The target is a stress-response A/B barrel domain-containing protein: MAPIERITMFKIPNDGDRERLLEQYKVLAKTAVKDGKPYIQSLAVGPIVSNPRAKGYTLAVKSTFATLDDMNYYDTECAAHVALKAVARPLCDPEDILTAYYESVL

The starting nanobody, numbered sequentially along its chain, is: QVKLEESGGGLVQAGGSLRLSCAASGRTFRISAMGWFRQTPGKERELVAAIVWKNGSAHYADSVKGRFTISRDNAKSTVYLQMNSLKPEDTAVYYCAAINARDLDLYWGPGTQVTVSS

Modelled complex:
Amino acid sequence: MAPIERITMFKIPNDGDRERLLEQYKVLAKTAVKDGKPYIQSLAVGPIVSNPRAKGYTLAVKSTFATLDDMNYYDTECAAHVALKAVARPLCDPEDILTAYYESVL
Amino acid sequence: QVKLEESGGGLVQAGGSLRLSCAASGRTFRISAMGWFRQTPGKERELVAAIVWKNGSAHYADSVKGRFTISRDNAKSTVYLQMNSLKPEDTAVYYCAAINARDLDLYWGPGTQVTVSS
């Protein structure tokens, strides 16, 4: 099965709030493990360059997983991701988060 | 409706230990995770520790690693925080938190005071 690509974008207009979430993504990058081993193949996070097509989104995250099972583990069982969700929840409502994942065809 | 009730806070000397408990009760939702935050006056609540409900995996803030241990009892819908080697800097109101599996909603307990005297 091809790797799973995941994109998450946040509408977080406050600069301080974005920086707090960015710092937690740095923690996640260092601490996310499955069976004691790193399993996220790549992770890129950054503020969105403001533009009319951004639709109010201000932070973008791209991650790569070897399998759908690894992505599902990230979503529901990864303690580092749970910690990140707890930090993120007060900063934006669920409606302000877009998440998509897919197998790349190229 | 989920109710979270903390217990186990109090006054303790530096170097001492406390164990916090938080029981979830009321109308059930599926717990995804539970954890502990703490807050000192004039500062925002900060994450202390979190535990994934399904598999017991834990995450800790750097400031408490090696001193605090989070655990859970699935049958009692209860999360625990064992706090060892306490420092005056650990003085705060500690809040139990729970995450709903379906929607990322974060639920809070009323908080319990922990005071560490030198």
């Amino acid at each position: 099965m091809a790797p799973i690509e995941r994109i998450t974008m946040f509408k977080i207009p406050n600069d301080g709030d974005r920086e707090r979430l960015l710092e937690q993504y740095k923690v996640l990058a260092k601490t996310a493990v499955k069976d004691g081993k790193p399993y996220i193949q790549s992770l890129a996070v950054g503020p969105i360059v403001s533009n009319p097509r951004a639709k109010g989104y201000t932070l973008a995250v791209k991650s790569t997983f070897a399998t759908l099972d690894d992505m599902n583990y990230y979503d529901t069982e990864c303690a580092a991701h749970v910690a990140l969700k707890a930090v993120a929840r007060p900063l934006c409502d669920p409606e302000d988060i877009l998440t998509a994942y897919y197998e790349s065809v190229l | 409706q989920v109710k979270l009730e903390e217990s186990g806070g109090g006054l303790v000397q530096a170097g001492g230990s406390l164990r916090l408990s938080c029981a979830a009760s009321g109308r059930t939702f599926r717990i995804s995770a539970m954890g502990w935050f703490r807050q000192t006056p004039g500062k925002e609540r900060e994450l202390v520790a979190a535990i994934v409900w399904k598999n017991g995996s834990a995450h800790y803030a750097d400031s408490v690693k090696g001193r605090f241990t989070i655990s859970r009892d699935n049958a009692k819908s209860t999360v625990y925080l064992q706090m060892n080697s306490l420092k005056p800097e650990d003085t705060a109101v500690y809040y139990c938190a729970a995450i709903n599996a379906r929607d990322l909603d974060l639920y809070w307990g009323p908080g319990t005071q922990v005071t560490v005297s030198s």

All structures and effects described here are computed predictions rather than measurements.

The first mutant carries V to K at position 52, N to H at position 55 and D to F at position 105. Its predicted hold on the target is much weaker. In the parent sequence, V52 rests against target E77, A79 and V82, N55 hydrogen-bonds to target E77, and D105 forms a salt bridge with target R89. The mutant cannot be placed reliably, so no single replacement can be blamed.

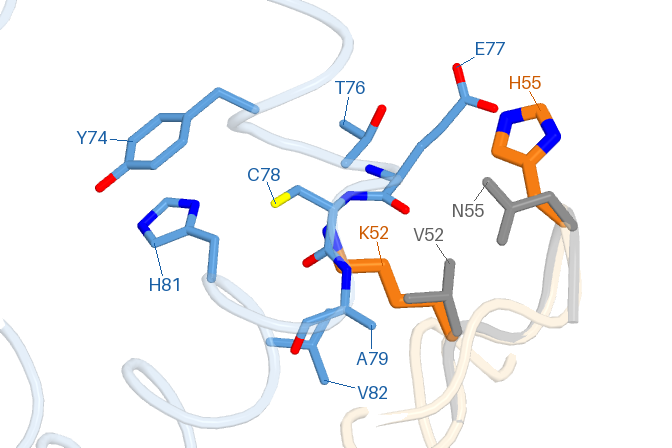
V to K at position 52 and N to H at position 55, overlaid on the earlier pose near target E77 and A79, with old side chains gray, new ones orange and target residues blue. Only one of the repeated predictions is pictured each time, with dashes for its possible hydrogen bonds; the text goes by what most predictions agree on, which may be fewer bonds.

The next mutant combines I to L at position 31, S to N at position 57, L to F at position 104 and D to A at position 105. Predicted engagement improves greatly, and this becomes the parent sequence. Where L104 only grazed target R89, F104 makes a backbone hydrogen bond to it and packs against target P94. N57 gains a hydrogen bond to target Y73, while position 31 stays out of contact. The credit cannot be divided, but the gain comes despite losing the D105 salt bridge.

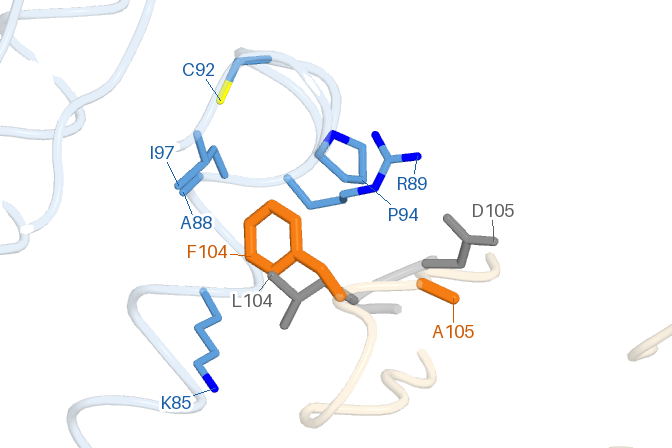
L to F at position 104 and D to A at position 105, near target R89 and P94.

With A to V at position 101, F to W at position 104 and L to P at position 106, the nanobody is predicted to be a far weaker binder. W104 lies against target K85, giving up P94 and the backbone bond to R89, and P106 loses target P90. The CDR3 loop may be unable to seat these altered shapes.

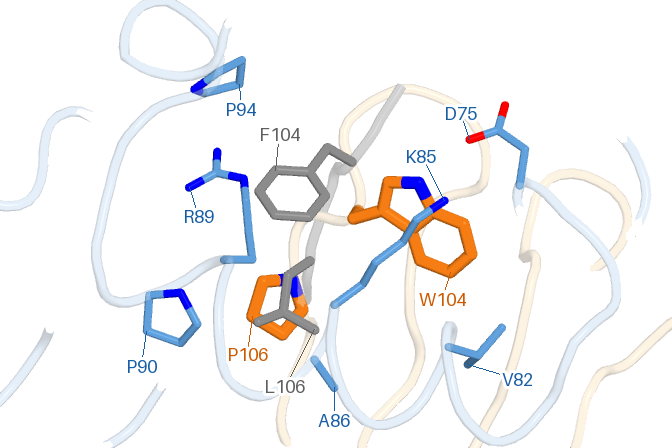
F to W at position 104 and L to P at position 106, near target K85, R89 and P90.

Replacing A with S at position 33, V with M at position 52 and R with K at position 102 greatly loosens the modelled hold. No dependable pose emerges. The parent's A33 and V52 both adjoin target V82, where added polarity or length may fit poorly.

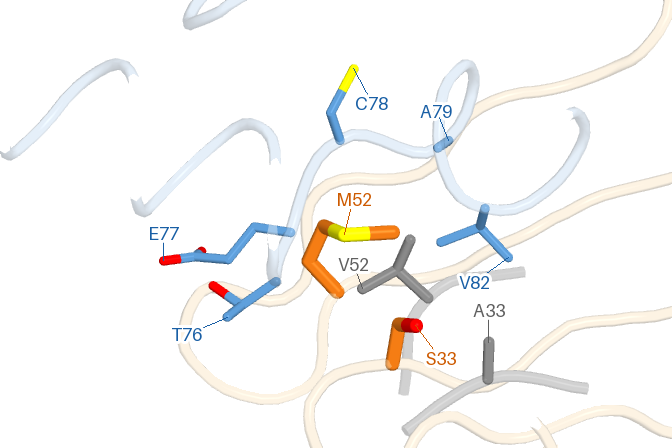
V to M at position 52 and A to S at position 33, near target E77, A79 and V82.

R to S at position 30 improves predicted engagement and is carried forward. Neither side chain steadily touches the target, so the effect is presumably indirect. Elsewhere, binder A101 settles against target T76, while the contacts of A50 with target A83, V52 with target V82 and N57 with target Y73 fade.

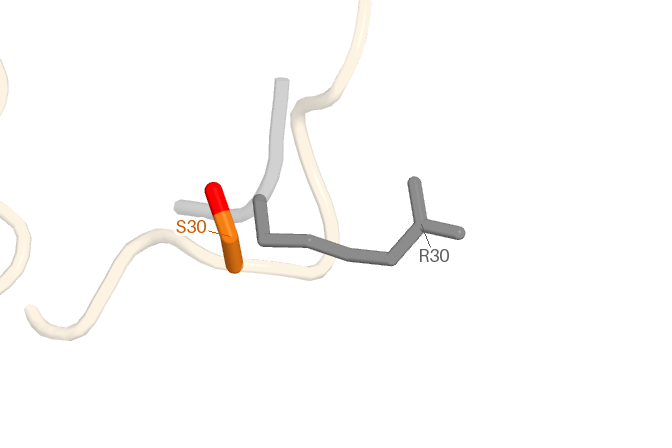
R to S at position 30, with no target residue close enough to draw.

The mutant with N to L at position 57 is expected to bind far more weakly than this new parent sequence. Both side chains merely brush target Y73 and A79, but binder A101 loses its backbone hydrogen bond to target K85. The local contacts do not explain so large an effect.

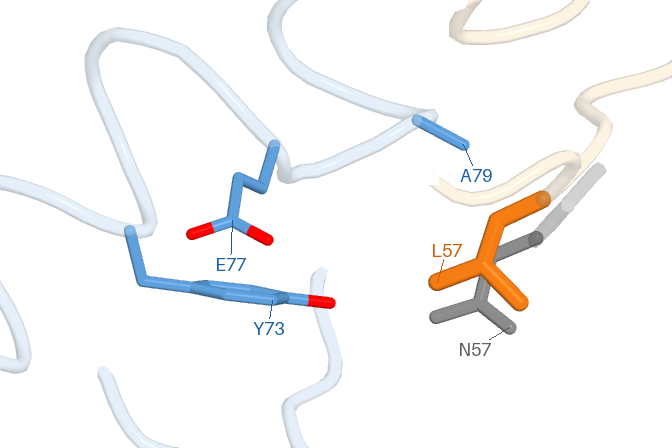
N to L at position 57, near target Y73, E77 and A79.

With V to W at position 52, the computed hold is much weaker. Valine fits against target E77 and A79, whereas tryptophan leaves the complex without a credible pose. Since this replacement stands alone, it suggests there is too little room for a large ring.

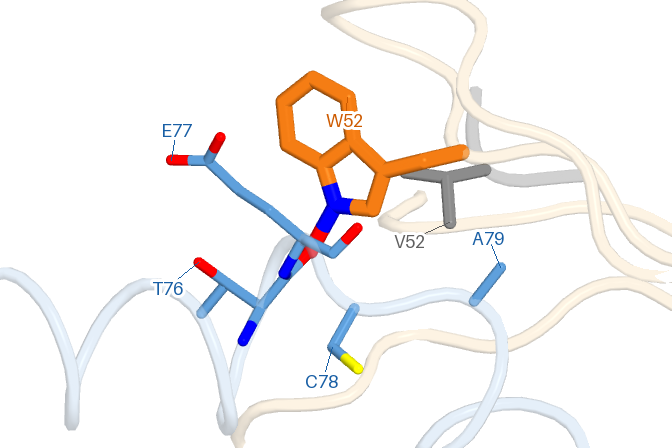
V to W at position 52, near target E77 and A79.

R to S at position 102 sharply reduces predicted engagement. Arginine packs against target T76, and serine makes no lasting contact. Binder I99 and A101 also lose their contacts with target K85, which suggests that arginine helps position CDR3. Renewed contacts in CDR2 do not compensate.

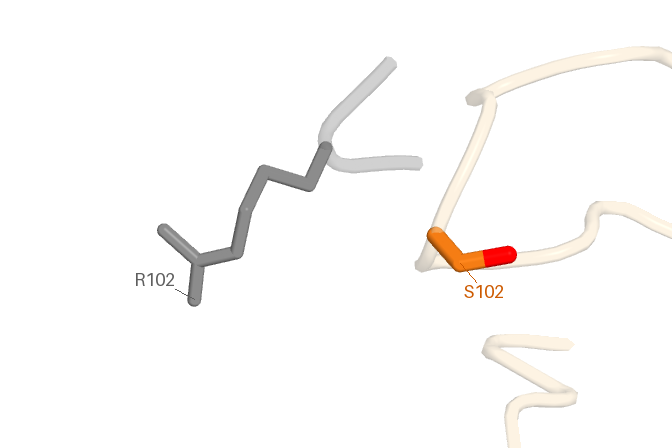
R to S at position 102, with the old binder laid onto the new pose and no target residue close enough to draw.

A mutant with N to L at position 57, A to V at position 58, A to P at position 101 and F to P at position 104 is predicted to bind far more weakly. Its placement is uncertain. In the parent, A101 and F104 make backbone hydrogen bonds to target K85 and R89, respectively. Proline constrains the backbone and lacks an amide hydrogen, so it could disrupt both.

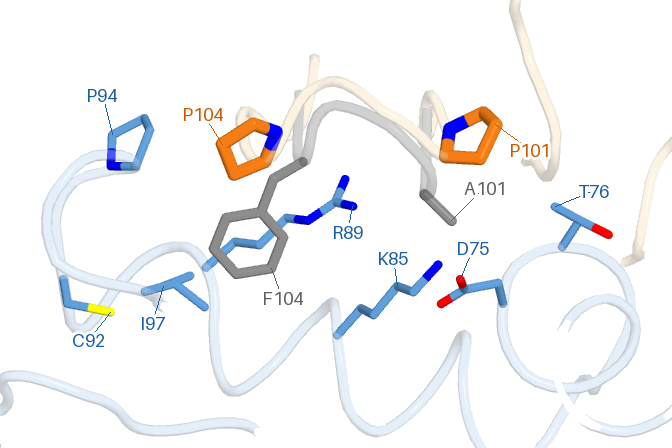
F to P at position 104 and A to P at position 101, near target K85, R89 and P94.

Combining A to L at position 33, A to Y at position 58 and I to A at position 99 greatly weakens the expected hold, leaving no trustworthy pose. Leucine may crowd target V82, which A33 already touches, while alanine may fall short of target K85 and A86, where I99 packs.

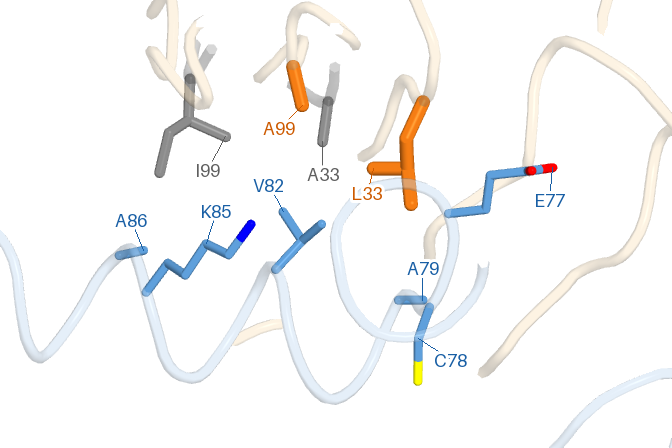
A to L at position 33 and I to A at position 99, near target V82, K85 and A86.

Modelled engagement drops steeply with V to T at position 52, N to A at position 57 and F to L at position 104. T52 keeps valine's contacts, and position 57 remains peripheral. L104 retains target K85, P94 and the backbone bond to R89, but no longer packs against A88, R89 or I97. The aromatic ring's broader coverage is a plausible explanation, though it is not isolated here.

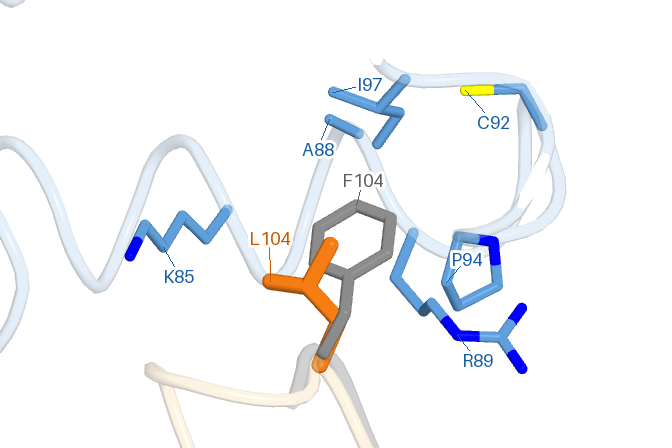
F to L at position 104, near target A88, R89, P94 and I97.

The mutant bearing A to S at position 58, H to R at position 59, I to L at position 99 and F to P at position 104 is a far weaker predicted binder. It has no well-defined pose. Besides removing the F104 ring, it puts a long, charged side chain where H59 lies against target T31, A79, A80 and A83, a largely nonpolar patch.

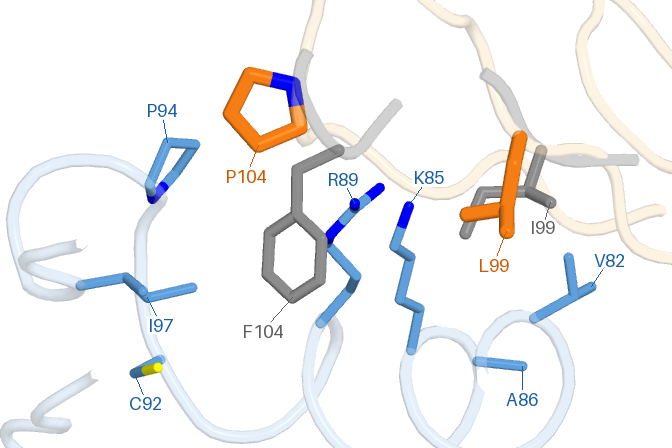
F to P at position 104 and I to L at position 99, near target K85, A86 and P94.

With S to R at position 32, F to V at position 104 and L to I at position 106, the predicted hold is much weaker. R32 gains packing against target T76, but V104 keeps only the backbone bond to target R89, and I106 loses target P90. That bond alone appears unable to substitute for side-chain packing.

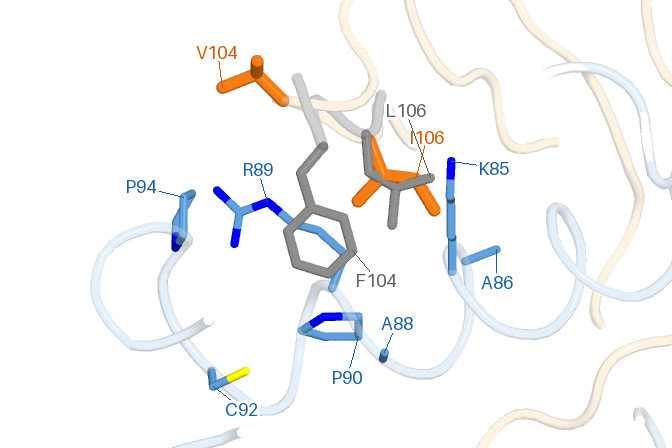
F to V at position 104 and L to I at position 106, near target R89, P90 and P94.

Together, A to S at position 33, V to D at position 52, R to K at position 102 and D to Y at position 103 greatly reduce computed engagement. The pose is unresolved, but aspartate would bring a negative charge beside target E77, where valine packed, and repulsion may contribute.

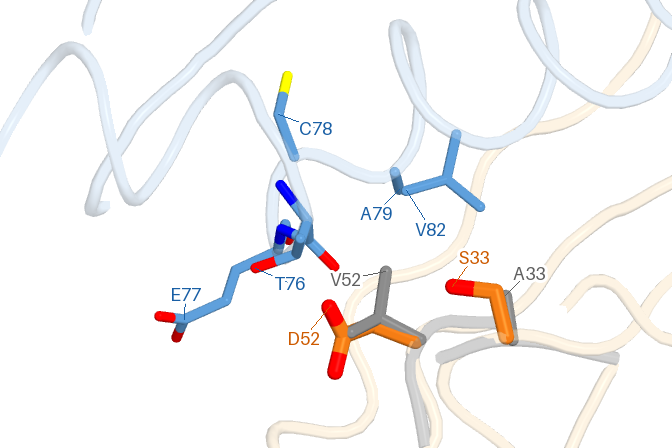
V to D at position 52 and A to S at position 33, overlaid on the earlier pose near target E77 and V82.

S to P at position 32, H to Y at position 59, I to V at position 99 and F to Q at position 104 yield a much weaker predicted binder, with no reliable placement. Tyrosine may be too large against target A79 and A83, and polar glutamine seems ill suited to target P94 and I97.

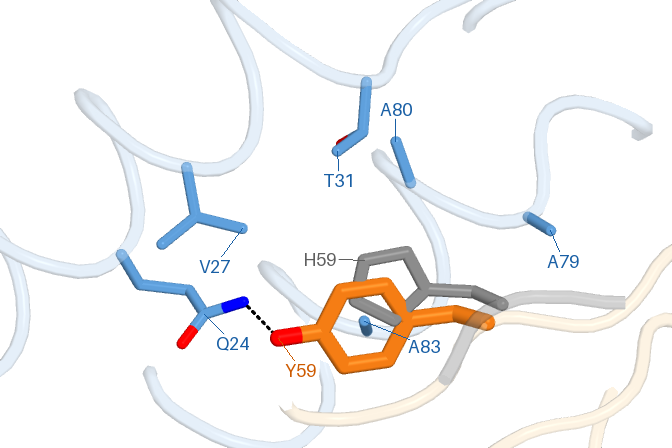
H to Y at position 59, near target T31, A79, A80 and A83.

In the mutant with F to Y at position 29, W to L at position 53 and A to T at position 58, the modelled hold is stronger, and it becomes the parent sequence. Positions 29 and 53 make no steady target contact before or after, and T58 skims target A79 as alanine did. The contacts leave this gain unexplained.

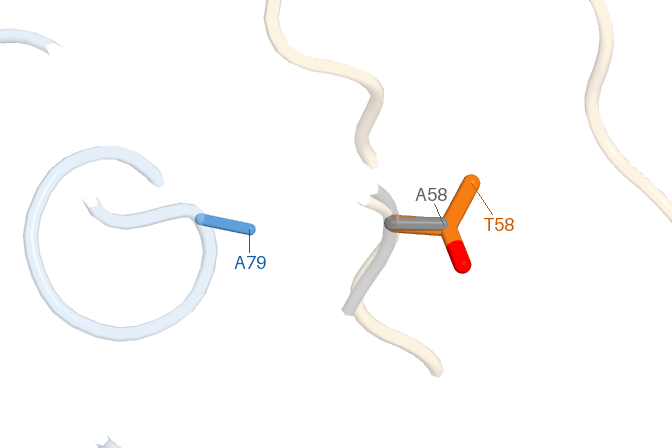
A to T at position 58, beside target A79.

Predicted engagement falls far below the new parent's with S to V at position 32, A to V at position 33, N to Q at position 57 and T to L at position 58. No convincing pose is found. Each replacement adds bulk near target T76, V82, Y73 or A79, so crowding is possible.

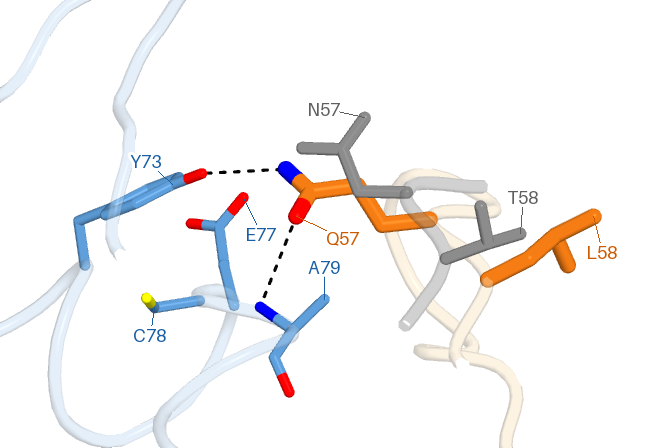
N to Q at position 57 and T to L at position 58, near target Y73 and A79.

The mutant with V to M at position 52, K to A at position 54 and L to T at position 106 is expected to bind far more weakly. Its pose is indeterminate. Alanine cannot make K54's salt bridge to target E77, and the other replacements alter side chains that pack against the target.

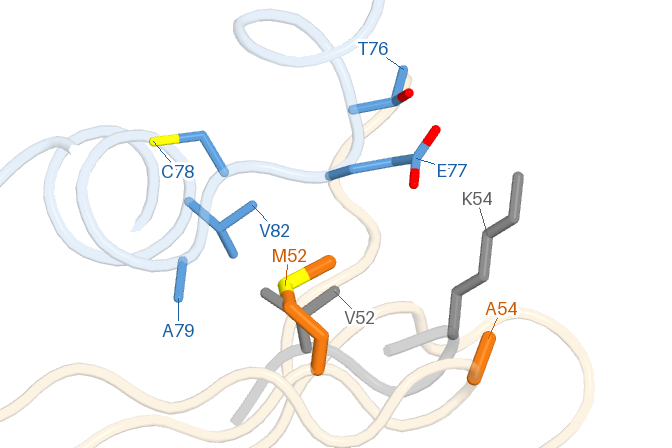
V to M at position 52 and K to A at position 54, near target E77 and A79.

With L to A at position 106, the predicted hold is weaker. Leucine spans target A86, R89 and P90, whereas alanine reaches only R89, so the loss probably reflects reduced hydrophobic packing.

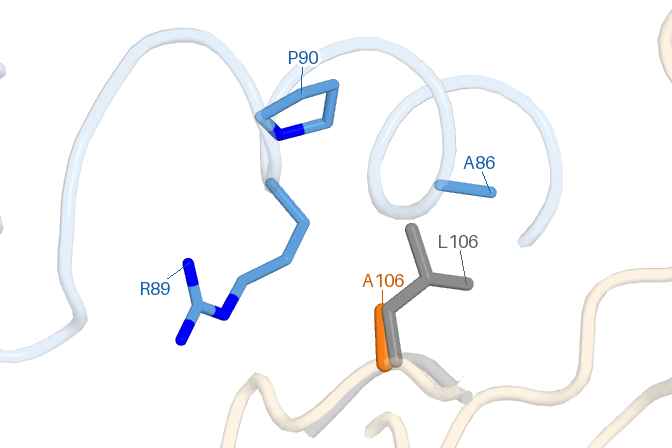
L to A at position 106, near target A86, R89 and P90.

The best design therefore differs from the start by Y29, S30, L31, L53, N57, T58, F104 and A105. It has a confidently modelled interface and is predicted to bind far better: QVKLEESGGGLVQAGGSLRLSCAASGRTYSLSAMGWFRQTPGKERELVAAIVLKNGNTHYADSVKGRFTISRDNAKSTVYLQMNSLKPEDTAVYYCAAINARDFALYWGPGTQVTVSS

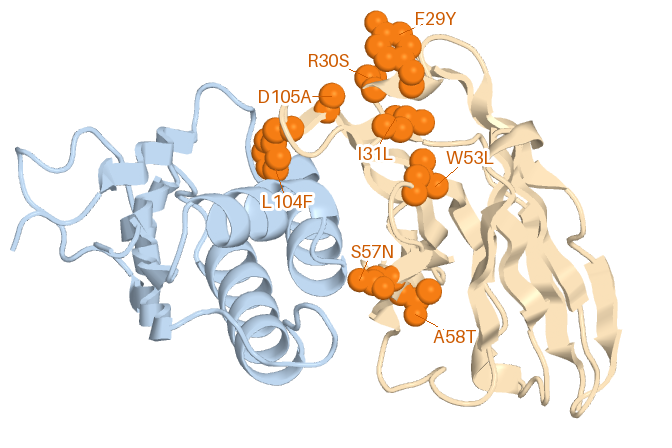
The final complex, with the target pale blue, the binder pale orange and side chains that differ from the start as orange spheres.

The predictions favor a binder that covers the target's largely helical surface from T76 to P94 with closely fitted, mostly nonpolar side chains. In CDR3, they favor phenylalanine at 104 against target K85, A88, R89, P94 and I97, and leucine at 106 against target A86, R89 and P90. Binder I99, A101 and R102 appear to support this loop, with A101 and F104 supplying backbone hydrogen bonds.

Around target A79, V82 and A83, the favored binder residues are compact A33 and V52, with H59 alongside and N57 at the edge. Polar contacts flank this patch: binder K54 and N55 engage target E77, and framework E44 pairs with target R20. Framework F37 and L47 add packing, while a salt bridge to target R89 appears dispensable.

The clearest things to avoid, each tested alone, are tryptophan at 52, leucine at 57, serine at 102 and alanine at 106. Replacing F104, altering A33 or putting proline in CDR3 is also disfavored, although that evidence comes only from combined replacements.